A phenylalanine on one of the target's helices offers its aromatic ring to a binder, with a leucine beside it, an isoleucine on a nearby loop and charged side chains around the edges. The target is a nucleotide kinase from Acholeplasmataceae, or possibly one domain of it, and the binder is a helical minibinder of 67 residues. Every structure here is computed, and every verdict on binding comes from a prediction about the interface, with nothing measured.

Target sequence: MITIVTGKINEGKTTALKLMYHEDKKGDGFIAIKKMDGTNVHSFLATKLSTKEQKVLMLHKNYYSESFISTGKIGPYLINLFTLSWVEKSIEKMIKKKVEPIYLDEIGALELDGHGYDRILNKIIEANLDLIVTTRSDLLEKIKEHYNLKDVKVIEVSR

Starting binder: MNFHQMSREQLIEELVKRFSKKYPDVSKRRLERVAKRFTTEELIVVLEAFEDGDDRLLDKLARYIRQ

Backbone model:
């Protein structure tokens, strides 16, 4: 079964995933945790649910350093090549071990363009494992079309 | 090969050696400059990609260096 948690920006989608994981006590996956520098967004940390291990996935361009190896960008954010690989390899292990549901936070424009988590999402869907993702409400229908999702459970969050 | 027992300098040298062999079109000088920016963990990840045949990661890194 595929579940999409949807809502507006900053409306509690990541919090909903965390609560679902803790209540269900099954599966594994990745959420996105925002890191602030004062009032400015510094980065988004890919955070593994089962271990709480964190790595910078997206870094605001204003904090760029030469140690950050970018594989792409979305808006003002650079995407870390090594962190993306880490998430993909972790999920491949989850697929091999039939870990489900698999949680993946912040599915959107990158994936609609064939980047970001697009490849690993297709692998989860092909494996016929339960999947729980978040996406913005204005992208919901495009995401359903892109992955050909016909019988999806939609959970709307607000606030 | 046990990459976790190698020094950072040894890891960089091995990475440059293998990467230059697989991607002979990539500037060795730029490769060395980029590899020196990697953490020890990242150096090991790249070397393990060579051991595992993970061309996706290696090809993306080559594209980054060619820029």
């Amino acid at each position: 079964m595929i579940t999409i948690v949807t809502g507006k920006i900053n409306e509690g989608k990541t919090t909903a995933l965390k609560l679902m994981y803790h209540e269900d006590k099954k599966g594994d996956g990745f959420i996105a945790i925002k890191k602030m520098d004062g009032t400015n967004v510094h980065s988004f940390l890919a955070t593994k649910l089962s271990t709480k291990e964190q790595k910078v996935l997206m870094l605001h361009k204003n904090y760029y350093s030469e140690s950050f190896i970018s594989t792409g960008k979305i808006g003002p954010y650079l995407i870390n090549l090594f962190t993306l690989s880490w998430v993909e390899k972790s999920i491949e292990k989850m697929i091999k071990k039939k870990v489900e549901p698999i949680y993946l936070d912040e599915i959107g424009a990158l994936e609609l363009d064939g980047h970001g988590y697009d490849r690993i999402l297709n692998k989860i869907i092909e494996a016929n494992l339960d999947l729980i993702v978040t996406t913005r409400s204005d992208l919901l229908e495009k995401i359903k079309e892109h992955y050909n999702l016909k019988d999806v459970k939609v959970i709307e969050v607000s606030r | 090969m046990n990459f976790h027992q190698m020094s950072r300098e040894q890891l960089i040298e091995e990475l440059v050696k293998r990467f230059s062999k697989k991607y002979p079109d990539v500037s060795k000088r730029r490769l060395e400059r980029v590899a020196k920016r990697f953490t020890t963990e990242e150096l090991i990840v790249v070397l393990e990609a060579f051991e595992d045949g993970d061309d996706r990661l290696l090809d993306k890194l080559a594209r980054y260096i060619r820029q």

Each mutant carries one swap in the binder and is compared with the baseline, the best design so far. At first, that is the starting binder.

Problem: What happens with Tyr64→His, in the binder's fourth helix?

Solution: The swap is predicted to be damaging. Histidine still meets the target's Ile69, as tyrosine does, but binder Leu57 loses touch with target Leu81. The smaller, more polar ring may be a poorer partner for the hydrophobic isoleucine. Tyrosine stays.

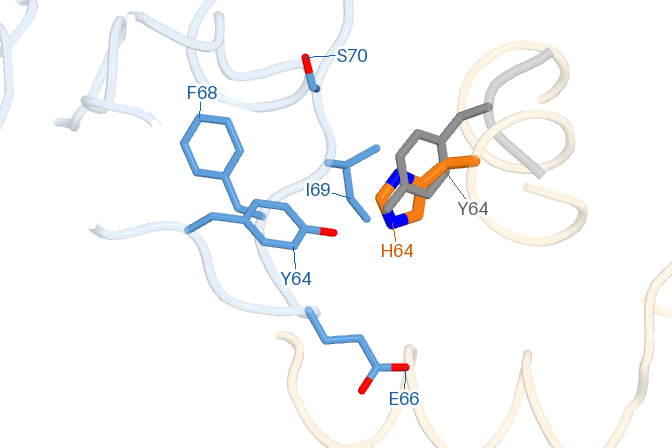
Tyr64→His near target Ile69 and Ser70, with the old side chain in gray, the new one in orange and target residues in blue. The close-ups each come from a single predicted structure, whose polar contacts are dashed; the description keeps to bonds found in a majority of the models.

Problem: How does Arg56→Trp, also in the fourth helix, fare?

Solution: The prediction is that it is damaging. Arginine forms a salt bridge with target Glu88 while lying against the like-charged target Arg119. Tryptophan touches both without pairing charges, and binder Tyr64 gains contact with target Ser70. The bulky double ring may sit awkwardly on this charged patch, though the contacts do not settle the cause. The baseline keeps arginine.

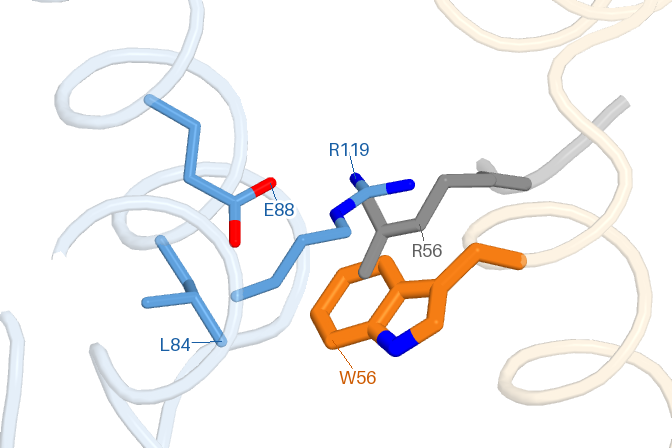
Arg56→Trp beside target Leu84, Glu88 and Arg119.

Problem: What does Glu42→Ala do in the binder's third helix?

Solution: It is predicted to be severely damaging. Both residues touch target Phe82, so the contacts alone do not explain the drop. One possibility is that glutamate's longer side chain covers a part of the ring that a lone methyl group cannot reach. The mutant is discarded.

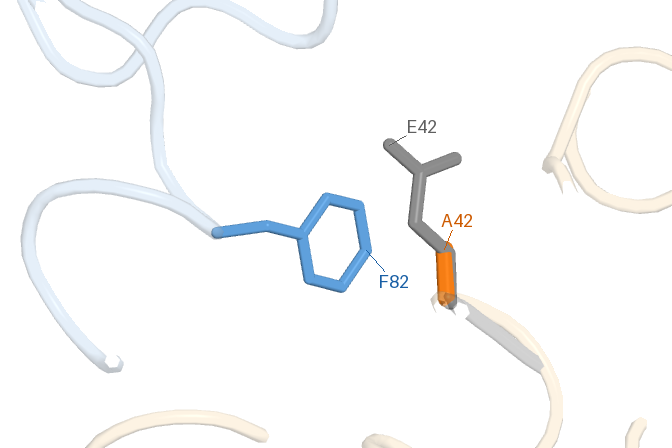
Glu42→Ala next to target Phe82.

Problem: What follows from Tyr23→Phe, in a loop of the binder?

Solution: This swap is predicted to be tolerated, with essentially no change. Neither ring makes lasting contact with the target, which probably explains why removing the hydroxyl matters so little. The baseline remains as it is.

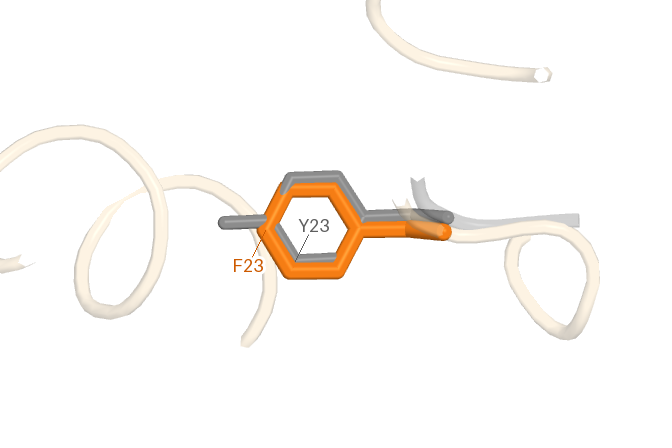
Tyr23→Phe, with no target residue near enough to be drawn.

Problem: What is the effect of Arg37→Leu, in the binder's second helix?

Solution: Leucine is predicted to be advantageous. Arginine lies against target Glu66 and hydrogen-bonds to its backbone. Leucine gives up that bond but rests against both Glu66 and its neighbour Ser67. Binder Tyr64 also gains a hydrogen bond to the target's own Tyr64 and a contact with target Ser70. A side chain that lies along both Glu66 and Ser67 may help the binder settle onto this loop. This mutant becomes the baseline.

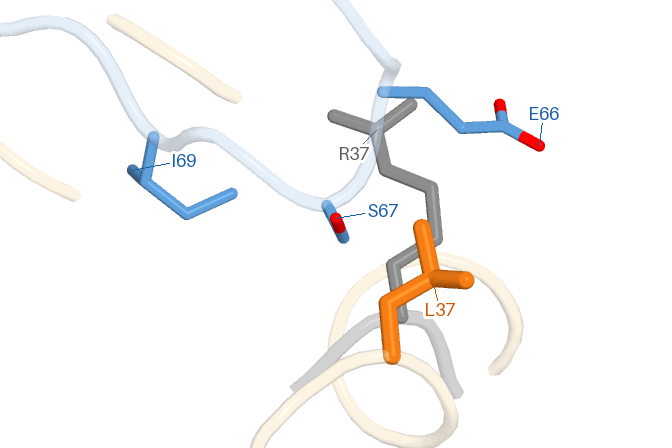
Arg37→Leu against target Glu66, Ser67 and Ile69.

Problem: How does the interface respond to Leu57→Lys, in the fourth helix?

Solution: The swap is predicted to be highly damaging. Lysine keeps leucine's contact with target Leu81 and adds a hydrogen bond to target Ser85, but the surroundings shift. Binder Asp54 loses its salt bridge to target Lys89, and binder Lys60 moves from target Leu81 to Thr71. Binder Tyr64 trades its contact with target Ser70 for a hydrogen bond to the backbone of target Glu66. A charge is probably costly this close to a hydrophobic patch, even with a hydrogen bond in return. Leucine stays.

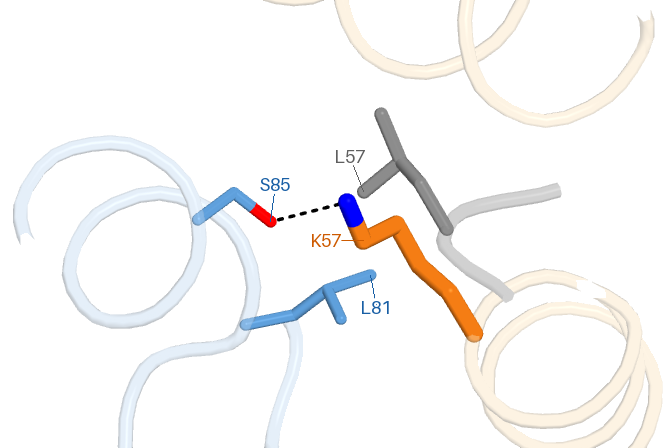
Leu57→Lys beside target Leu81 and Ser85.

Problem: What comes of Glu41→Phe, in the third helix?

Solution: Here the predicted effect is strongly damaging. Glutamate forms a salt bridge with target Lys55, despite sitting near the like-charged target Glu53. Phenylalanine leans on target Lys55 and Trp86 but cannot pair with a charge. Binder Leu57 also parts from target Leu81, and binder Tyr64 from target Ser70. The salt bridge seems to be worth more than the ring's new contacts, so the baseline keeps glutamate.

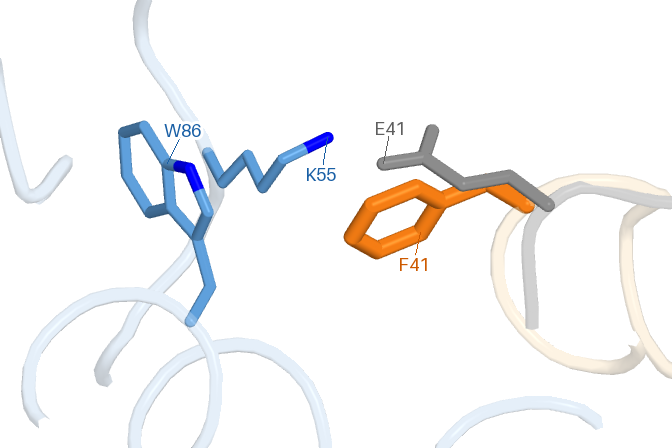
Glu41→Phe near target Lys55 and Trp86.

Problem: How does Lys60→Tyr, in the fourth helix, compare with the baseline?

Solution: Tyrosine is predicted to be very damaging. It touches target Leu81 just as lysine does, but binder Leu57 loses its own contact there. Binder Tyr64 leaves target Ser70 and hydrogen-bonds to the backbone of target Glu66. The rigid ring may push the helix out of position where a flexible lysine can adapt. The swap is not kept.

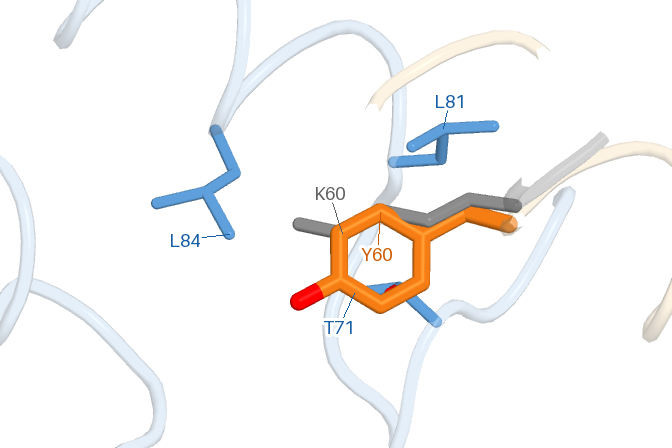
Lys60→Tyr among target Thr71, Leu81 and Leu84.

Problem: What does Arg56→Tyr do in the same helix?

Solution: The prediction has it tolerated, about level with the baseline. Tyrosine stays against target Arg119, losing both the salt bridge to target Glu88 and the repulsion from Arg119, and these changes may roughly cancel. The hydrogen bond between the binder's and the target's Tyr64 also disappears. Since this salt bridge can be spared, the earlier tryptophan result more likely reflects size or shape. With no gain, arginine remains.

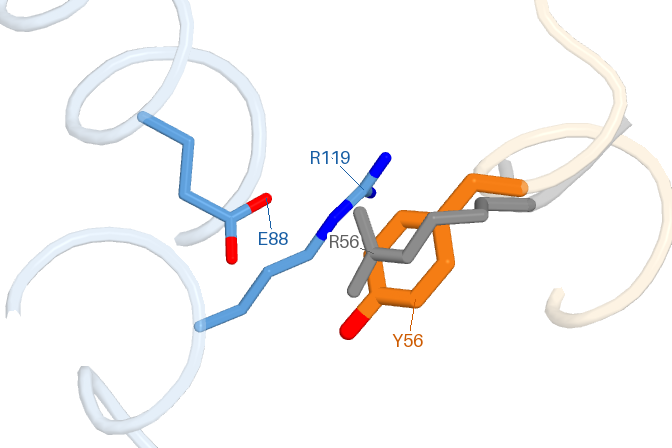
Arg56→Tyr beside target Glu88 and Arg119.

Problem: What happens with Leu37→Tyr, in the second helix?

Solution: This too is predicted to be tolerated, with no real difference. Tyrosine preserves leucine's contacts with target Glu66 and Ser67 and adds a hydrogen bond to Glu66. Lying along both residues appears to be what counts, while an extra hydrogen bond may add little where water can compete for it. The baseline retains leucine.

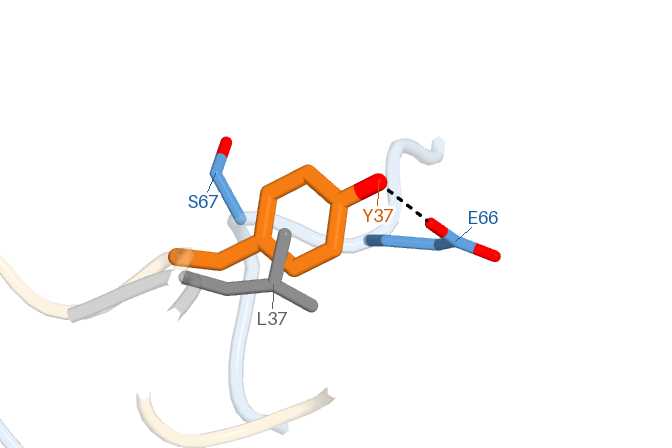
Leu37→Tyr against target Glu66 and Ser67.

Problem: How does Glu42→Gln fare in the third helix?

Solution: The swap is predicted to be advantageous. Glutamine touches target Phe82 as glutamate does, and the hydrogen bond between the two Tyr64 residues is lost, so the contacts show no obvious source for the gain. Taken with the alanine mutant, the result suggests that this position needs length but is better without a negative charge against the aromatic ring. Gln42 joins Leu37 in the baseline.

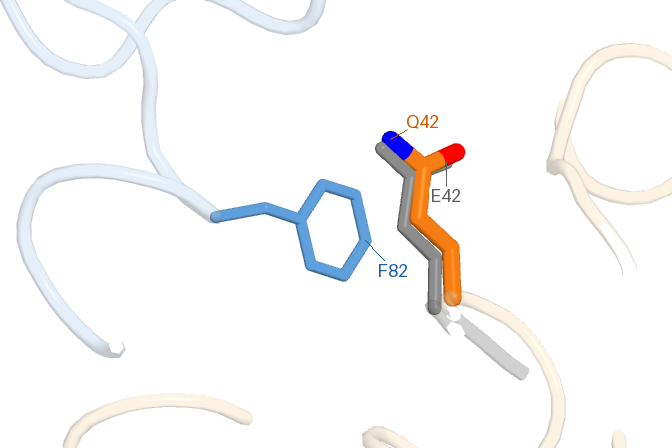
Glu42→Gln next to target Phe82.

Problem: What is the effect of Asp54→Met, in the loop before the binder's fourth helix?

Solution: Methionine is predicted to be damaging. Aspartate forms a salt bridge with target Lys89, whereas methionine finds no stable partner on the target. The likely cost is a charge pair removed with nothing to replace it. Aspartate stays.

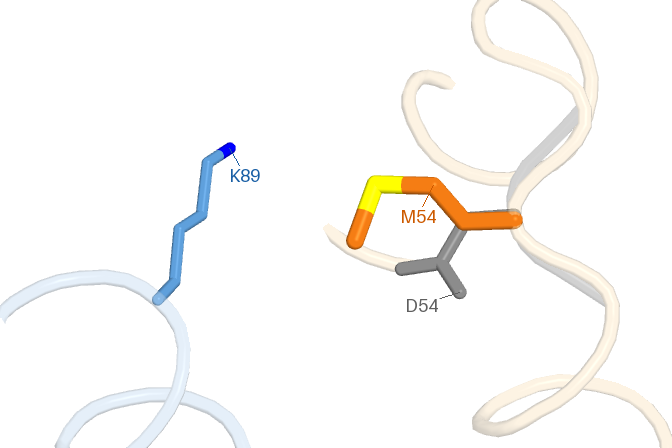
Asp54→Met near target Lys89.

Problem: What follows from Leu61→Ala, in the fourth helix?

Solution: The predicted outcome is severely damaging. In this baseline, leucine only grazes target Ile69 and Leu81, and alanine keeps just a faint touch on Leu81. Binder Glu41 also moves away from the like-charged target Glu53. Such small changes hardly account for so large a drop. Leucine may fill space between the two hydrophobic target residues or support the binder's own fold. The mutant is set aside.

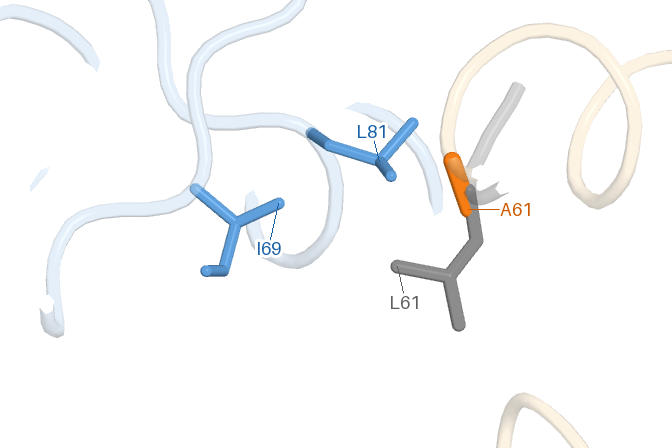
Leu61→Ala near target Ile69 and Leu81.

Problem: How does the binder respond to Tyr64→Gln, in its fourth helix?

Solution: Glutamine is predicted to be highly damaging. Tyrosine lies against target Ile69 and Ser70, while glutamine reaches only Ile69. Firmer contacts of binder Leu37 with target Ser67 and of binder Leu61 with target Leu81 do not make up for it. Together with the histidine mutant, this suggests that the target's loop suits a large aromatic ring. Tyrosine is retained.

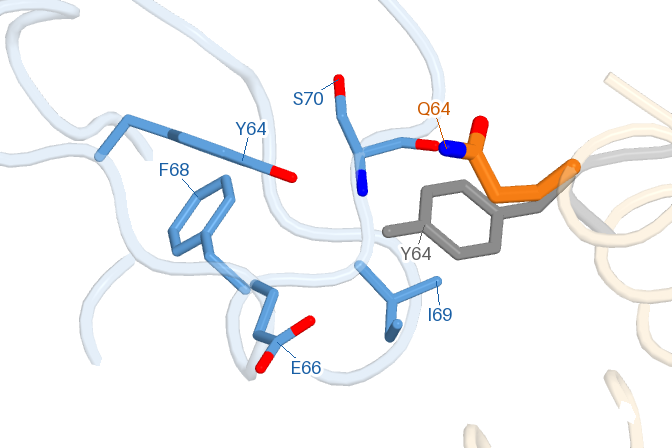
Tyr64→Gln beside the target loop carrying Tyr64, Phe68, Ile69 and Ser70.

Problem: What does Leu61→Trp do in that helix?

Solution: It is predicted to be very damaging. Leucine lightly brushes target Ile69 and Leu81, but the tryptophan mutant cannot be placed on the target with confidence, so its contacts cannot be read. Since alanine also fares badly, a medium-sized side chain may be what fits this space. Leu61 remains.

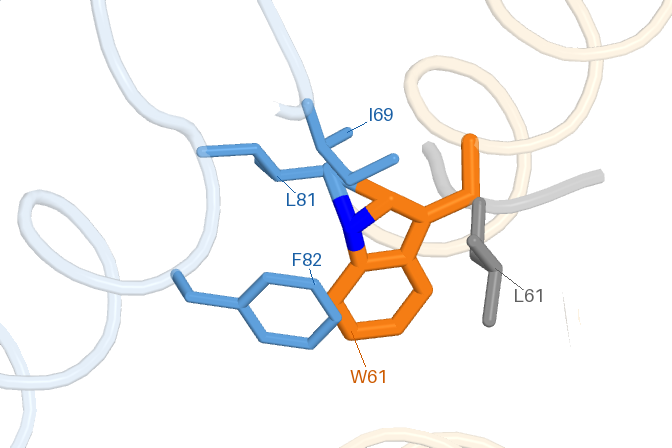
Leu61→Trp with target Ile69, Leu81 and Phe82.

Problem: What comes of Leu57→Glu, in the fourth helix?

Solution: The prediction is again strongly damaging. Glutamate loses leucine's contact with target Leu81 and brings a negative charge close to target Glu88. Binder Lys60 lets go of Leu81 as well. Charges of both signs have now fared badly at position 57, which points to a need for a nonpolar side chain. The baseline is unchanged.

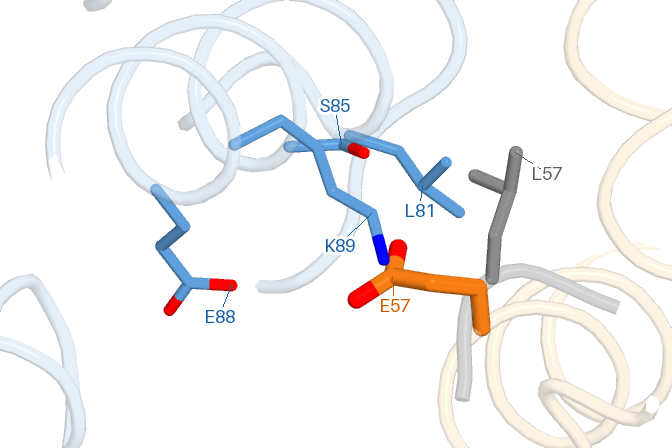
Leu57→Glu among target Leu81, Ser85, Glu88 and Lys89.

Problem: How does Leu57→Phe compare at the same position?

Solution: Phenylalanine is predicted to be advantageous. Where leucine touches only target Leu81, the ring spreads across Leu81, Phe82 and Ser85. Binder Leu61 now sits firmly against target Leu81, and the hydrogen bond between the two Tyr64 residues returns. The larger nonpolar surface probably covers the target's helix more completely. Phe57 enters the baseline alongside Leu37 and Gln42.

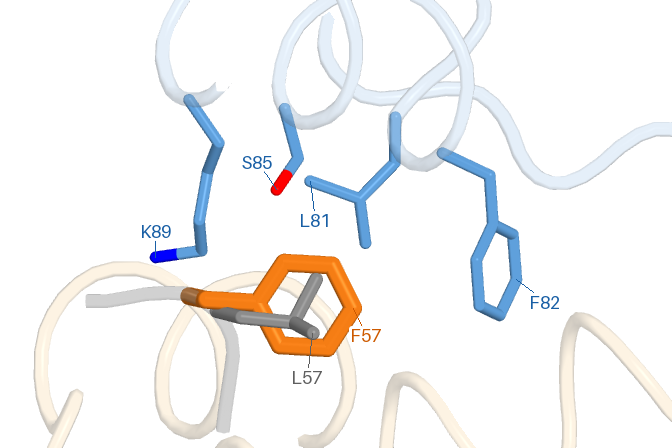
Leu57→Phe against target Leu81, Phe82 and Ser85.

Problem: What happens with Leu37→Arg, which restores the starting residue in the second helix?

Solution: The reversal is predicted to be damaging. Arginine lies against target Glu66, hydrogen-bonds to its backbone and even forms a salt bridge with it. However, the contact with target Ser67 is lost, as is the hydrogen bond between the two Tyr64 residues. Leucine and tyrosine both reach Ser67, so the fit along this loop seems to matter more than pairing charges from this position. Leucine is kept.

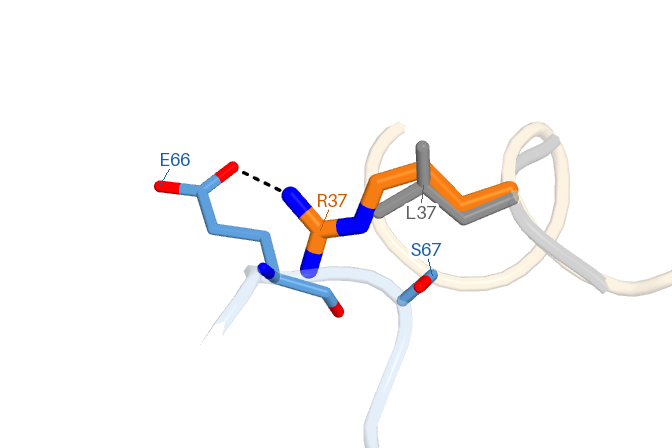
Leu37→Arg beside target Glu66 and Ser67.

The best design overall carries Arg37→Leu, Glu42→Gln and Leu57→Phe. It is predicted to be far better than the starting binder, and its interface is modelled with confidence.

Final binder: MNFHQMSREQLIEELVKRFSKKYPDVSKRRLERVAKLFTTEQLIVVLEAFEDGDDRFLDKLARYIRQ

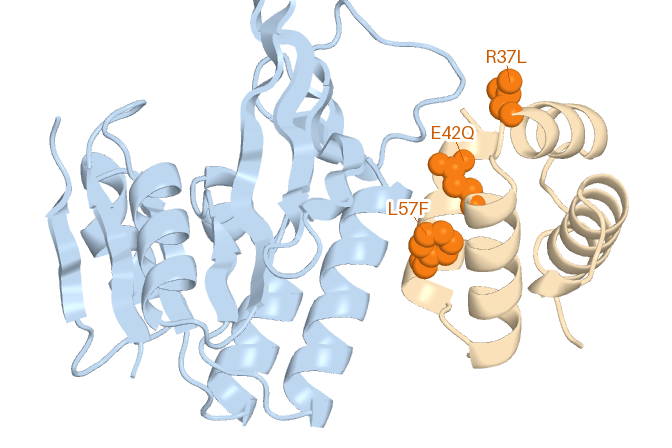
The whole final complex, with the target in pale blue, the binder in pale orange and the side chains that differ from the start as orange spheres.

The predictions favor a binder that covers the target's Leu81 and Phe82 with mostly nonpolar surface. That calls for a large hydrophobic ring at binder position 57, a medium-sized leucine at 61 and a long, neutral glutamine at 42, with a flexible lysine at 60 lying against Leu81. Binder Phe38, Val45 and Val46 also surround target Phe82, though no mutant tests them.

On the target's loop, the predictions favor tyrosine at binder position 64, which in the final model rests against Ile69 and Ser70 and hydrogen-bonds to target Tyr64 and the backbone of target Phe68. Leucine or tyrosine at binder position 37 suits target Glu66 and Ser67, while the untested binder Arg33 supplies a salt bridge to Glu66. Around the edge, acidic residues are favored at binder positions 41 and 54, facing target Lys55 and Lys89, and position 56 accepts arginine or tyrosine.

The swaps to avoid, by these predictions, are a charge at binder position 57, alanine at 42 or 61, tryptophan at 56 or 61, tyrosine at 60, arginine at 37, smaller polar residues at 64, and nonpolar replacements for the acids at 41 and 54.